The target is the lipoyl-binding domain of the glycine cleavage system H protein from Aliivibrio fischeri: TVTVGISDHAQGLLGDVVFVDLPEVDDEVTTGEGFSLVESVKAASDIYSPVTGVIVEINEELEDSPELVNEEPYESGWIARIK

The starting binder is a 94-residue minibinder: PSIEELVRELKDILLRARDVEILRTAYSILERAEARGRSADILLKAMIRAFGDRIPEAGRVVERLRRAFRERRVPDEEQFRILRELLEALLRAQ

Predicted structure:
Amino acid sequence: TVTVGISDHAQGLLGDVVFVDLPEVDDEVTTGEGFSLVESVKAASDIYSPVTGVIVEINEELEDSPELVNEEPYESGWIARIK
Amino acid sequence: PSIEELVRELKDILLRARDVEILRTAYSILERAEARGRSADILLKAMIRAFGDRIPEAGRVVERLRRAFRERRVPDEEQFRILRELLEALLRAQ
């Protein structure tokens, strides 16, 4: 199972995140496929899957607290888990 | 105040702000939410966050608009139409 999010460097380039387009649990993804999006006022970043698999968990906290992507990119700011 | 009055107030505020970048962000989120079959409420919440940080007066009006949509049980499709028409008009005026 792989946990996917954005790096600290990427969140710095994006600026303050205002929206995360979360995938749905049970969505199938392919390596290199864009399955989610992070949007700030300055920019948007597609999130690509590093593996082929199925979304088994999403971070629903990002619906109300997208700033976690900026504040804790490696902790609470994760986006999806793929099996 | 009526939904029309809130929309007019929001339009006036955003026209005075002249912040094209934030309008483009809101429109991008509208397009993605609609394409993914998400509710207009997701767009409203994102607008509250984006506007509230840079144009607080606008954020407060969106909060009131969101409440008015809920209280009057405005259909989701109509909420998208109202918001799209507003954002498109604002972007054309820039």

The site centres on target strands that expose the hydrophobic side chains V18, F19 and L37, with V41 in an adjoining loop. Acidic target residues lie among and around them, including D16, D21, E24, E39, E63 and D64. The binder meets this surface with helices 2 and 3 and the loop between them. All structures and binding outcomes here come from computation, with nothing measured. Each variant carries one swap in the binder and is compared with the parent, the best design up to that point.

One would expect the R49H variant to bind more weakly than the parent. In helix 3, R49 hydrogen-bonds to the backbone of target V18 and E63 and rests against target P66. Histidine is probably too short to span these sites, and the variant has no reliably predicted placement.

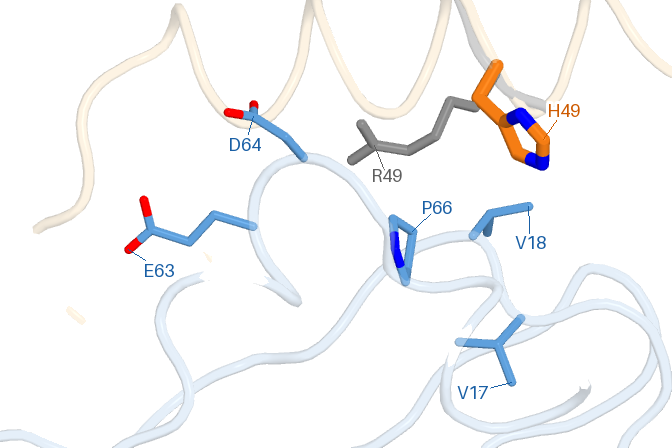
R49H laid onto the parent's pose near target V18, E63 and P66, with the old side chain gray, the new one orange and target residues blue. Here and below, any dashes link polar atoms that lie close in one sampled model; some don't hold up in repeat predictions, and the text doesn't count them.

Following R38Q, the complex is predicted to be less stable. From the binder's loop, R38 forms a salt bridge with target E24 and a hydrogen bond to the target's L22 backbone. Glutamine lacks the charge and some of the reach, which may be why the docking becomes uncertain.

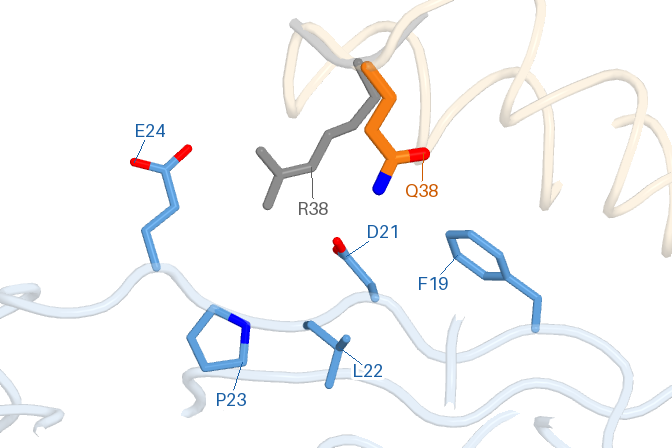
R38Q laid onto the parent's pose near target L22 and E24.

Judged against the parent, I29M confers diminished predicted binding. I29, in helix 2, lies against target F19 and E39. Methionine is also hydrophobic but yields no dependable pose, suggesting that this spot prefers a compact, branched side chain to a long, flexible one.

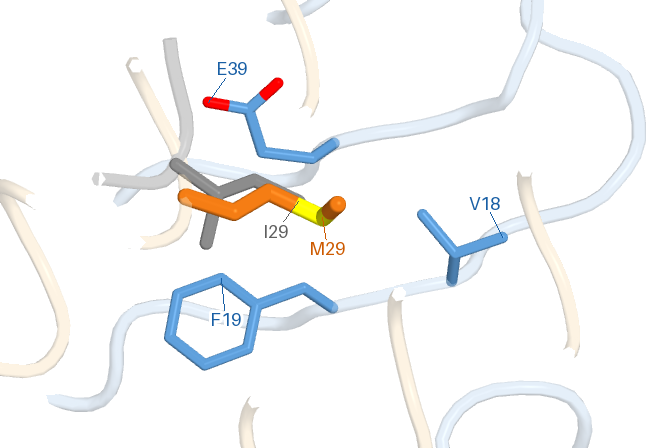
I29M with target V18, F19 and E39.

The R49Q variant is expected to bind more weakly than the parent. Glutamine can donate hydrogen bonds, but it is shorter than arginine and neutral, so it probably cannot link the backbone of target V18 and E63. The model cannot place this variant with confidence.

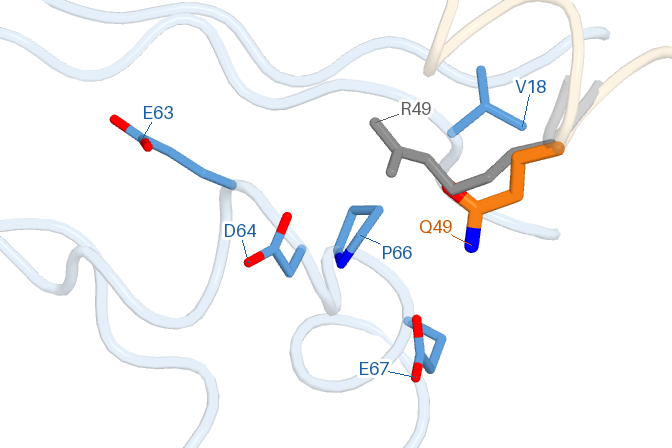
R49Q laid onto the parent's pose near target V18, E63 and P66.

After R32Q, the modelled complex is less stable. R32, in helix 2, leans on target L37 and forms a salt bridge with target E39. With glutamine the binding mode is unresolved, so it is unclear which contact is missed.

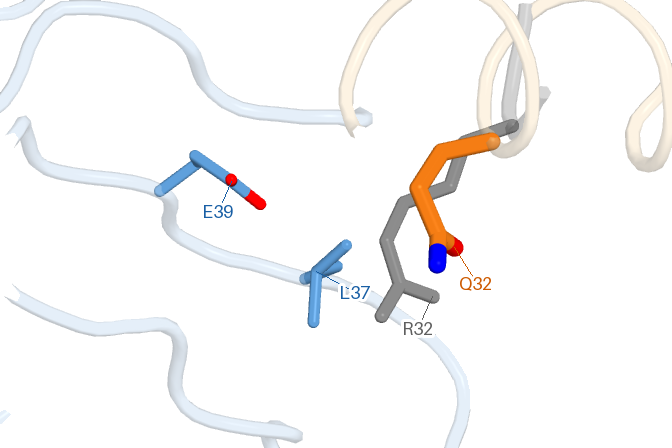
R32Q with target L37 and E39.

Relative to the parent, A50S reduces predicted binding, and no trustworthy pose emerges. The methyl group of A50, in helix 3, sits against target V18. Serine's hydroxyl is probably a poor match for that nonpolar neighbour.

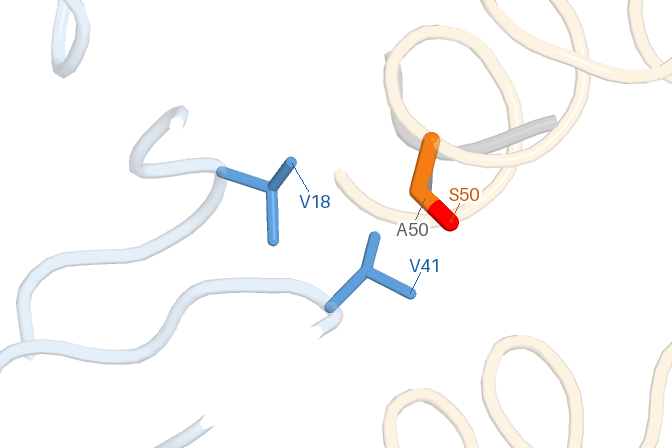
A50S laid onto the parent's pose near target V18 and V41.

One would expect the I22V variant to bind more tightly than the parent. In helix 2, I22 only grazes target V41, whereas the smaller valine settles against it, perhaps by letting the helix sit closer. The gain comes even though binder T25 and R49 lose their hydrogen bonds to the backbone of target V41 and E63, respectively. This variant becomes the parent.

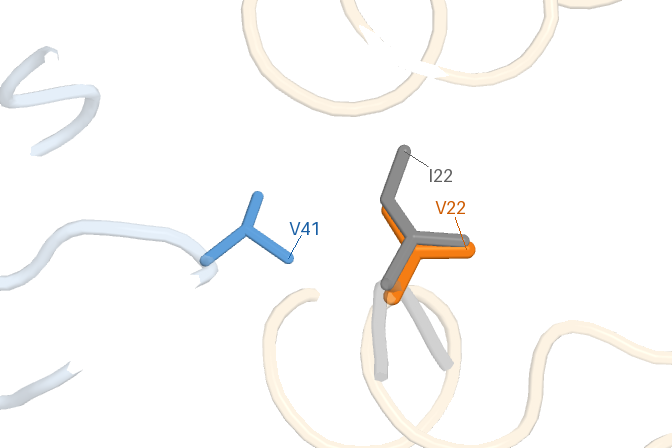
I22V with target V41.

Following S28R, the complex is predicted to be about as stable as before. The hydrogen bond from S28, in helix 2, to target E39 becomes a salt bridge, while binder T25 loses its contact with the same glutamate. The changes may offset each other, and the parent keeps serine.

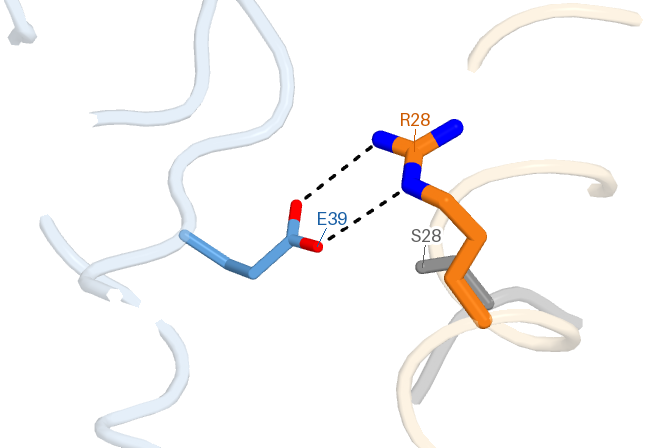
S28R with target E39.

Judged against the parent, R54W confers greatly diminished predicted binding. In this parent, R54 in helix 3 lies against target V41. Tryptophan's rigid double ring may not fit where a flexible arginine does, and the variant finds no convincing pose.

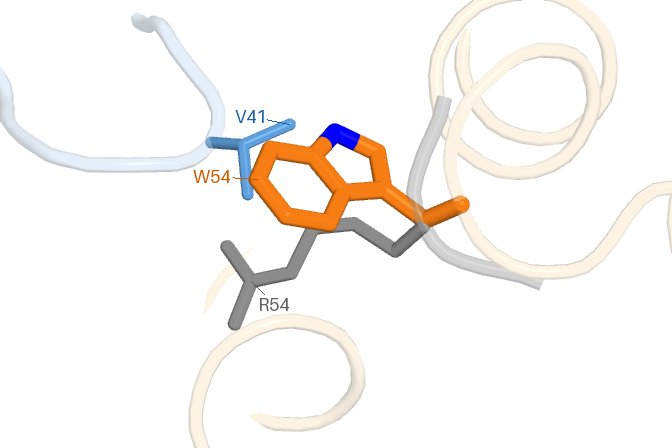
R54W with target V41.

The R32H variant is expected to bind about as tightly as the parent. Here R32 touches target F19 and L37 and forms salt bridges with target D21 and E39. Histidine gives up the salt bridges but keeps the hydrophobic contacts. Covering that patch may matter more than charge, and a ring may do it better than glutamine, although R32Q was made on an earlier parent. Arginine stays.

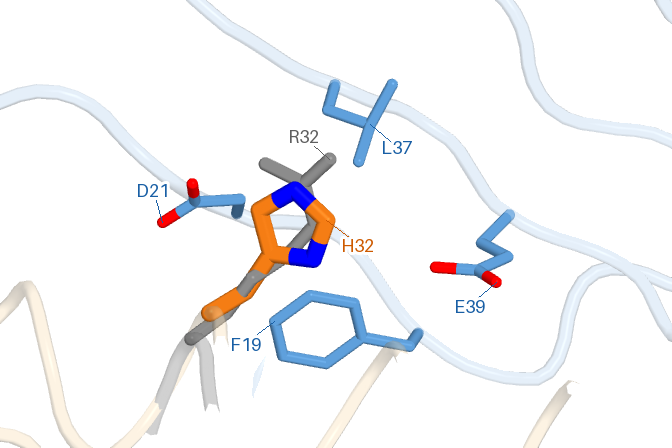
R32H with target F19, D21, L37 and E39.

With R49V, the predicted complex is less stable and its arrangement uncertain. In this parent, R49 hydrogen-bonds to the backbone of target V18 and D64 and lies along target V18 and P66. Valine's side chain cannot make such bonds and, like histidine and glutamine, presumably falls short of arginine's reach.

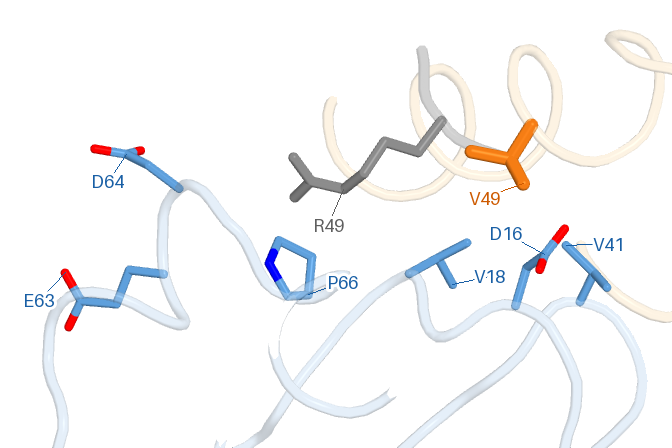
R49V with target V18, D64 and P66.

Compared with the parent, T25W weakens predicted binding sharply. T25, in helix 2, fits against target E39 and V41. There is probably no room for tryptophan at so close a contact, and the variant cannot be docked reliably.

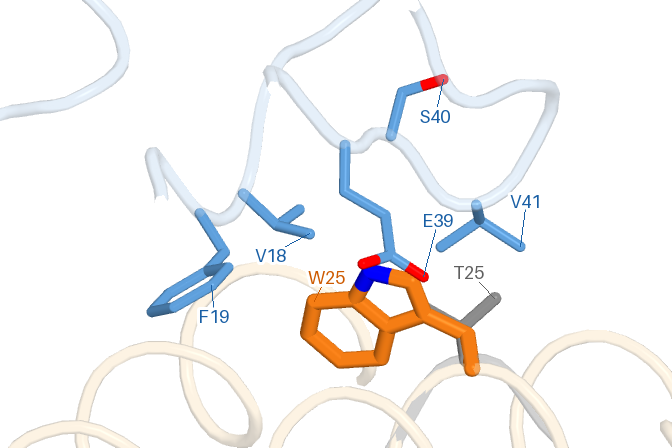
T25W laid onto the parent's pose near target E39, S40 and V41.

One would expect the R36K variant to bind about as tightly as the parent. Lysine at this helix 2 position keeps arginine's packing and salt bridge with target D21 and adds a hydrogen bond to the target's L22 backbone. Binder R32 also comes to rest on target D21. The extra contacts bring no clear benefit, and the swap is not kept.

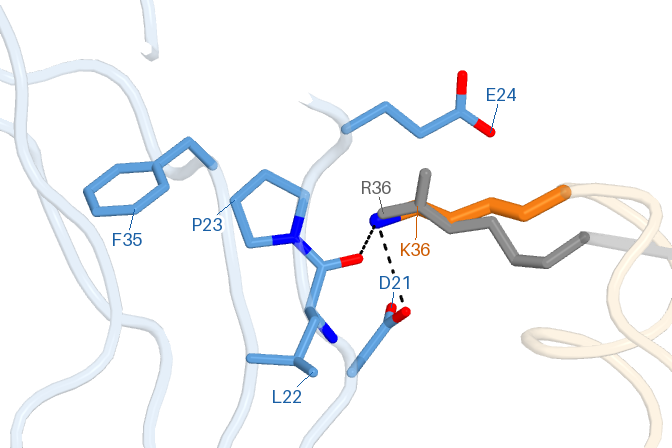
R36K with target D21 and L22.

Following R54F, the modelled complex is less stable. Phenylalanine still touches target V41, as arginine does, but binder A50 loses its contact with target V18. Taken with R54W, this suggests that a stiff aromatic ring here disturbs the seating of helix 3.

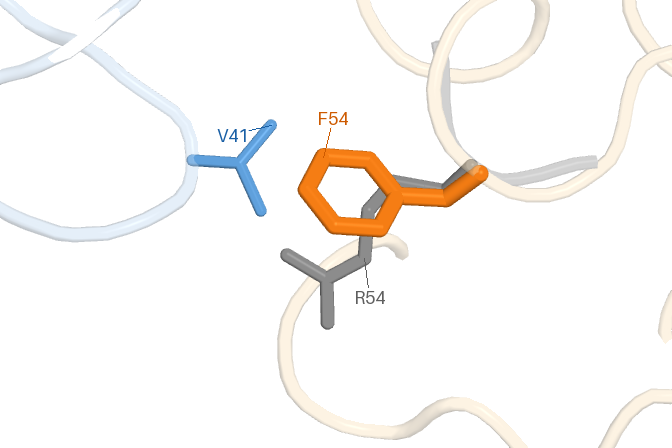
R54F with target V41.

Judged against the parent, A50G confers much weaker predicted binding, with no well-defined pose. Glycine removes the methyl group that meets target V18 and tends to destabilise helices. Alongside A50S, this points to a need for a small, nonpolar, helix-forming residue.

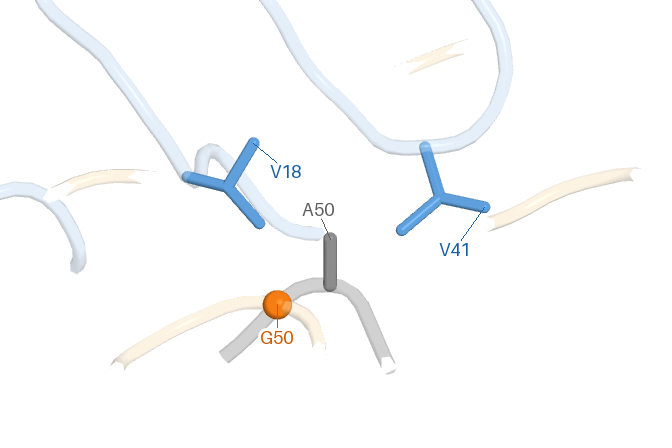
A50G with target V18 and V41.

The D53Q variant is expected to bind far more tightly than the parent. D53, in helix 3, holds a negative charge close to target D16. Neutral glutamine only brushes target D16, V18 and V41, and elsewhere binder R32 gains contact with target D21. With so little new contact, relief of charge repulsion is the likely cause. D53Q joins I22V in the parent.

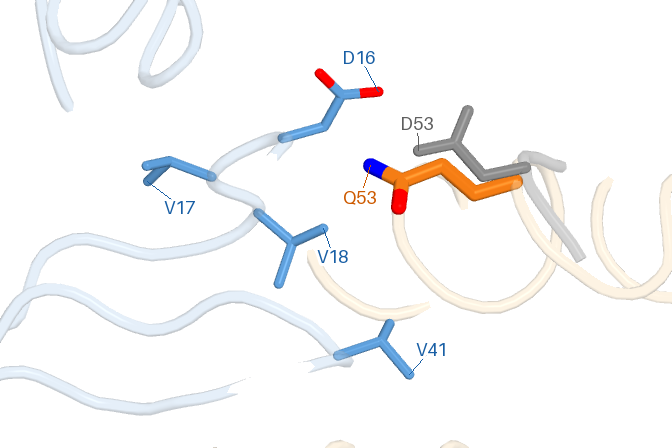
D53Q with target D16, V18 and V41.

After R36K on this new parent, predicted stability is essentially unchanged. Lysine keeps the packing and salt bridge with target D21 and the hydrogen bond to the target's L22 backbone, losing only arginine's bond to the backbone of target F35. Either positive side chain appears to serve, and the parent retains arginine.

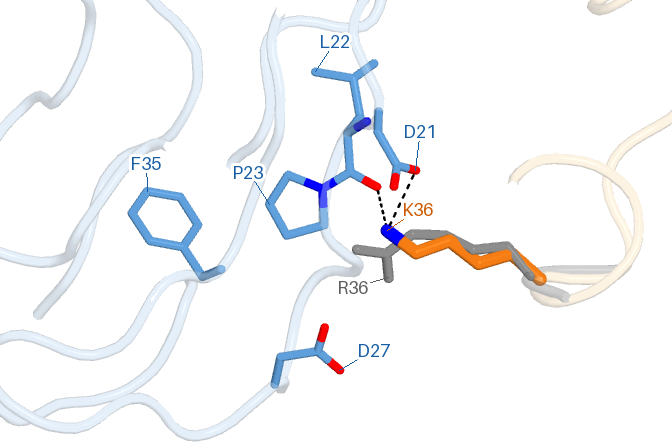
R36K with target D21, L22 and F35.

Relative to the parent, A33L improves predicted binding. A33, in helix 2, makes no lasting contact with the target, whereas leucine reaches target F19. Elsewhere, binder K45 gains a salt bridge with target E63. Binder R32 leaves target F19, and binder S28 and R38 lose their hydrogen bonds to target E39 and the target's L22 backbone, respectively. Better burial of the aromatic ring plausibly outweighs these losses, and A33L is carried forward.

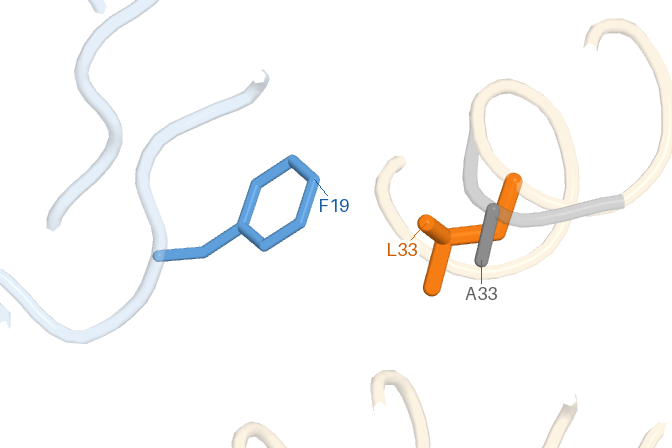
A33L with target F19.

One would expect the Q53E variant to bind more weakly than the parent. Q53 lightly touches target D16, V17, V18 and V41. Glutamate has nearly the same shape but puts a negative charge back beside target D16, which supports repulsion as the problem with the original aspartate. The parent keeps glutamine.

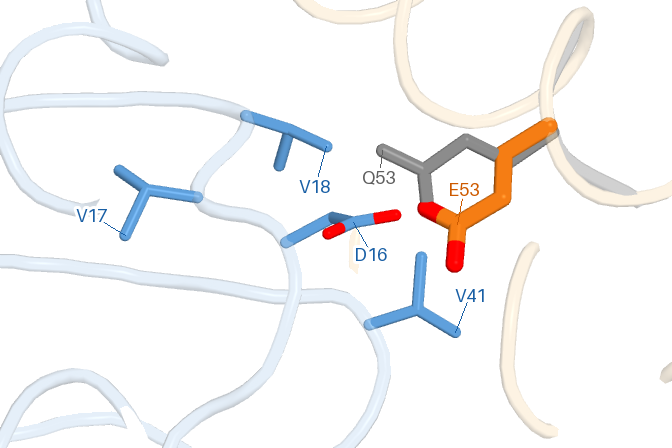
Q53E with target D16, V17, V18 and V41.

The best design overall is I22V/A33L/D53Q, which has a confidently modelled interface and is predicted to bind far better than the starting binder: PSIEELVRELKDILLRARDVEVLRTAYSILERLEARGRSADILLKAMIRAFGQRIPEAGRVVERLRRAFRERRVPDEEQFRILRELLEALLRAQ

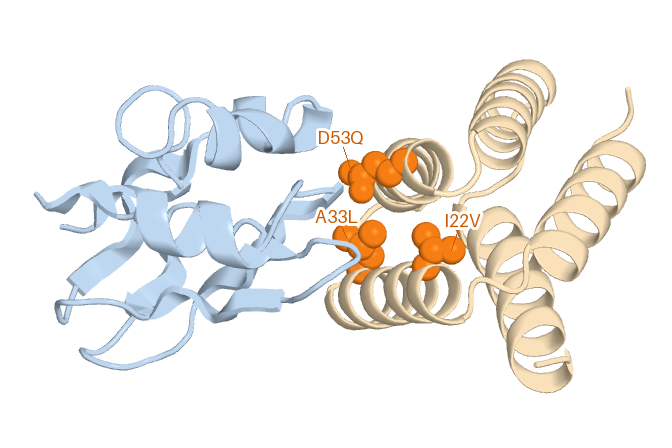
The whole final complex, with the target pale blue, the binder pale orange and the side chains that differ from the start as orange spheres.

The predictions favor a binder that covers this target's hydrophobic residues with closely fitted side chains. Target F19 is met by binder I29, L33 and I42, target V18 by the small, nonpolar A50, and target V41 by binder E21, V22, T25 and R54. Size has to suit each spot, with valine preferred to isoleucine at binder position 22 and leucine to alanine at 33.

Around this patch, the predictions favor long, positive side chains facing the target's acids and exposed backbone. Binder R49, which bonds to the backbone of target V18 and E63, tolerates none of the replacements tried, and binder K45 pairs with target E63 and D64. Arginine also beats glutamine at binder position 38, at least in the starting design. Binder position 36 takes arginine or lysine opposite target D21, and position 32 takes arginine or histidine over target L37, while a new salt bridge from position 28 brings no clear gain.

The largest predicted improvement comes from neutral glutamine at binder position 53, so a negative charge beside target D16 is the first thing to avoid. The predictions also disfavor tryptophan at binder position 25, aromatic rings at 54, methionine at 29, glutamine at 32, and serine or glycine at 50.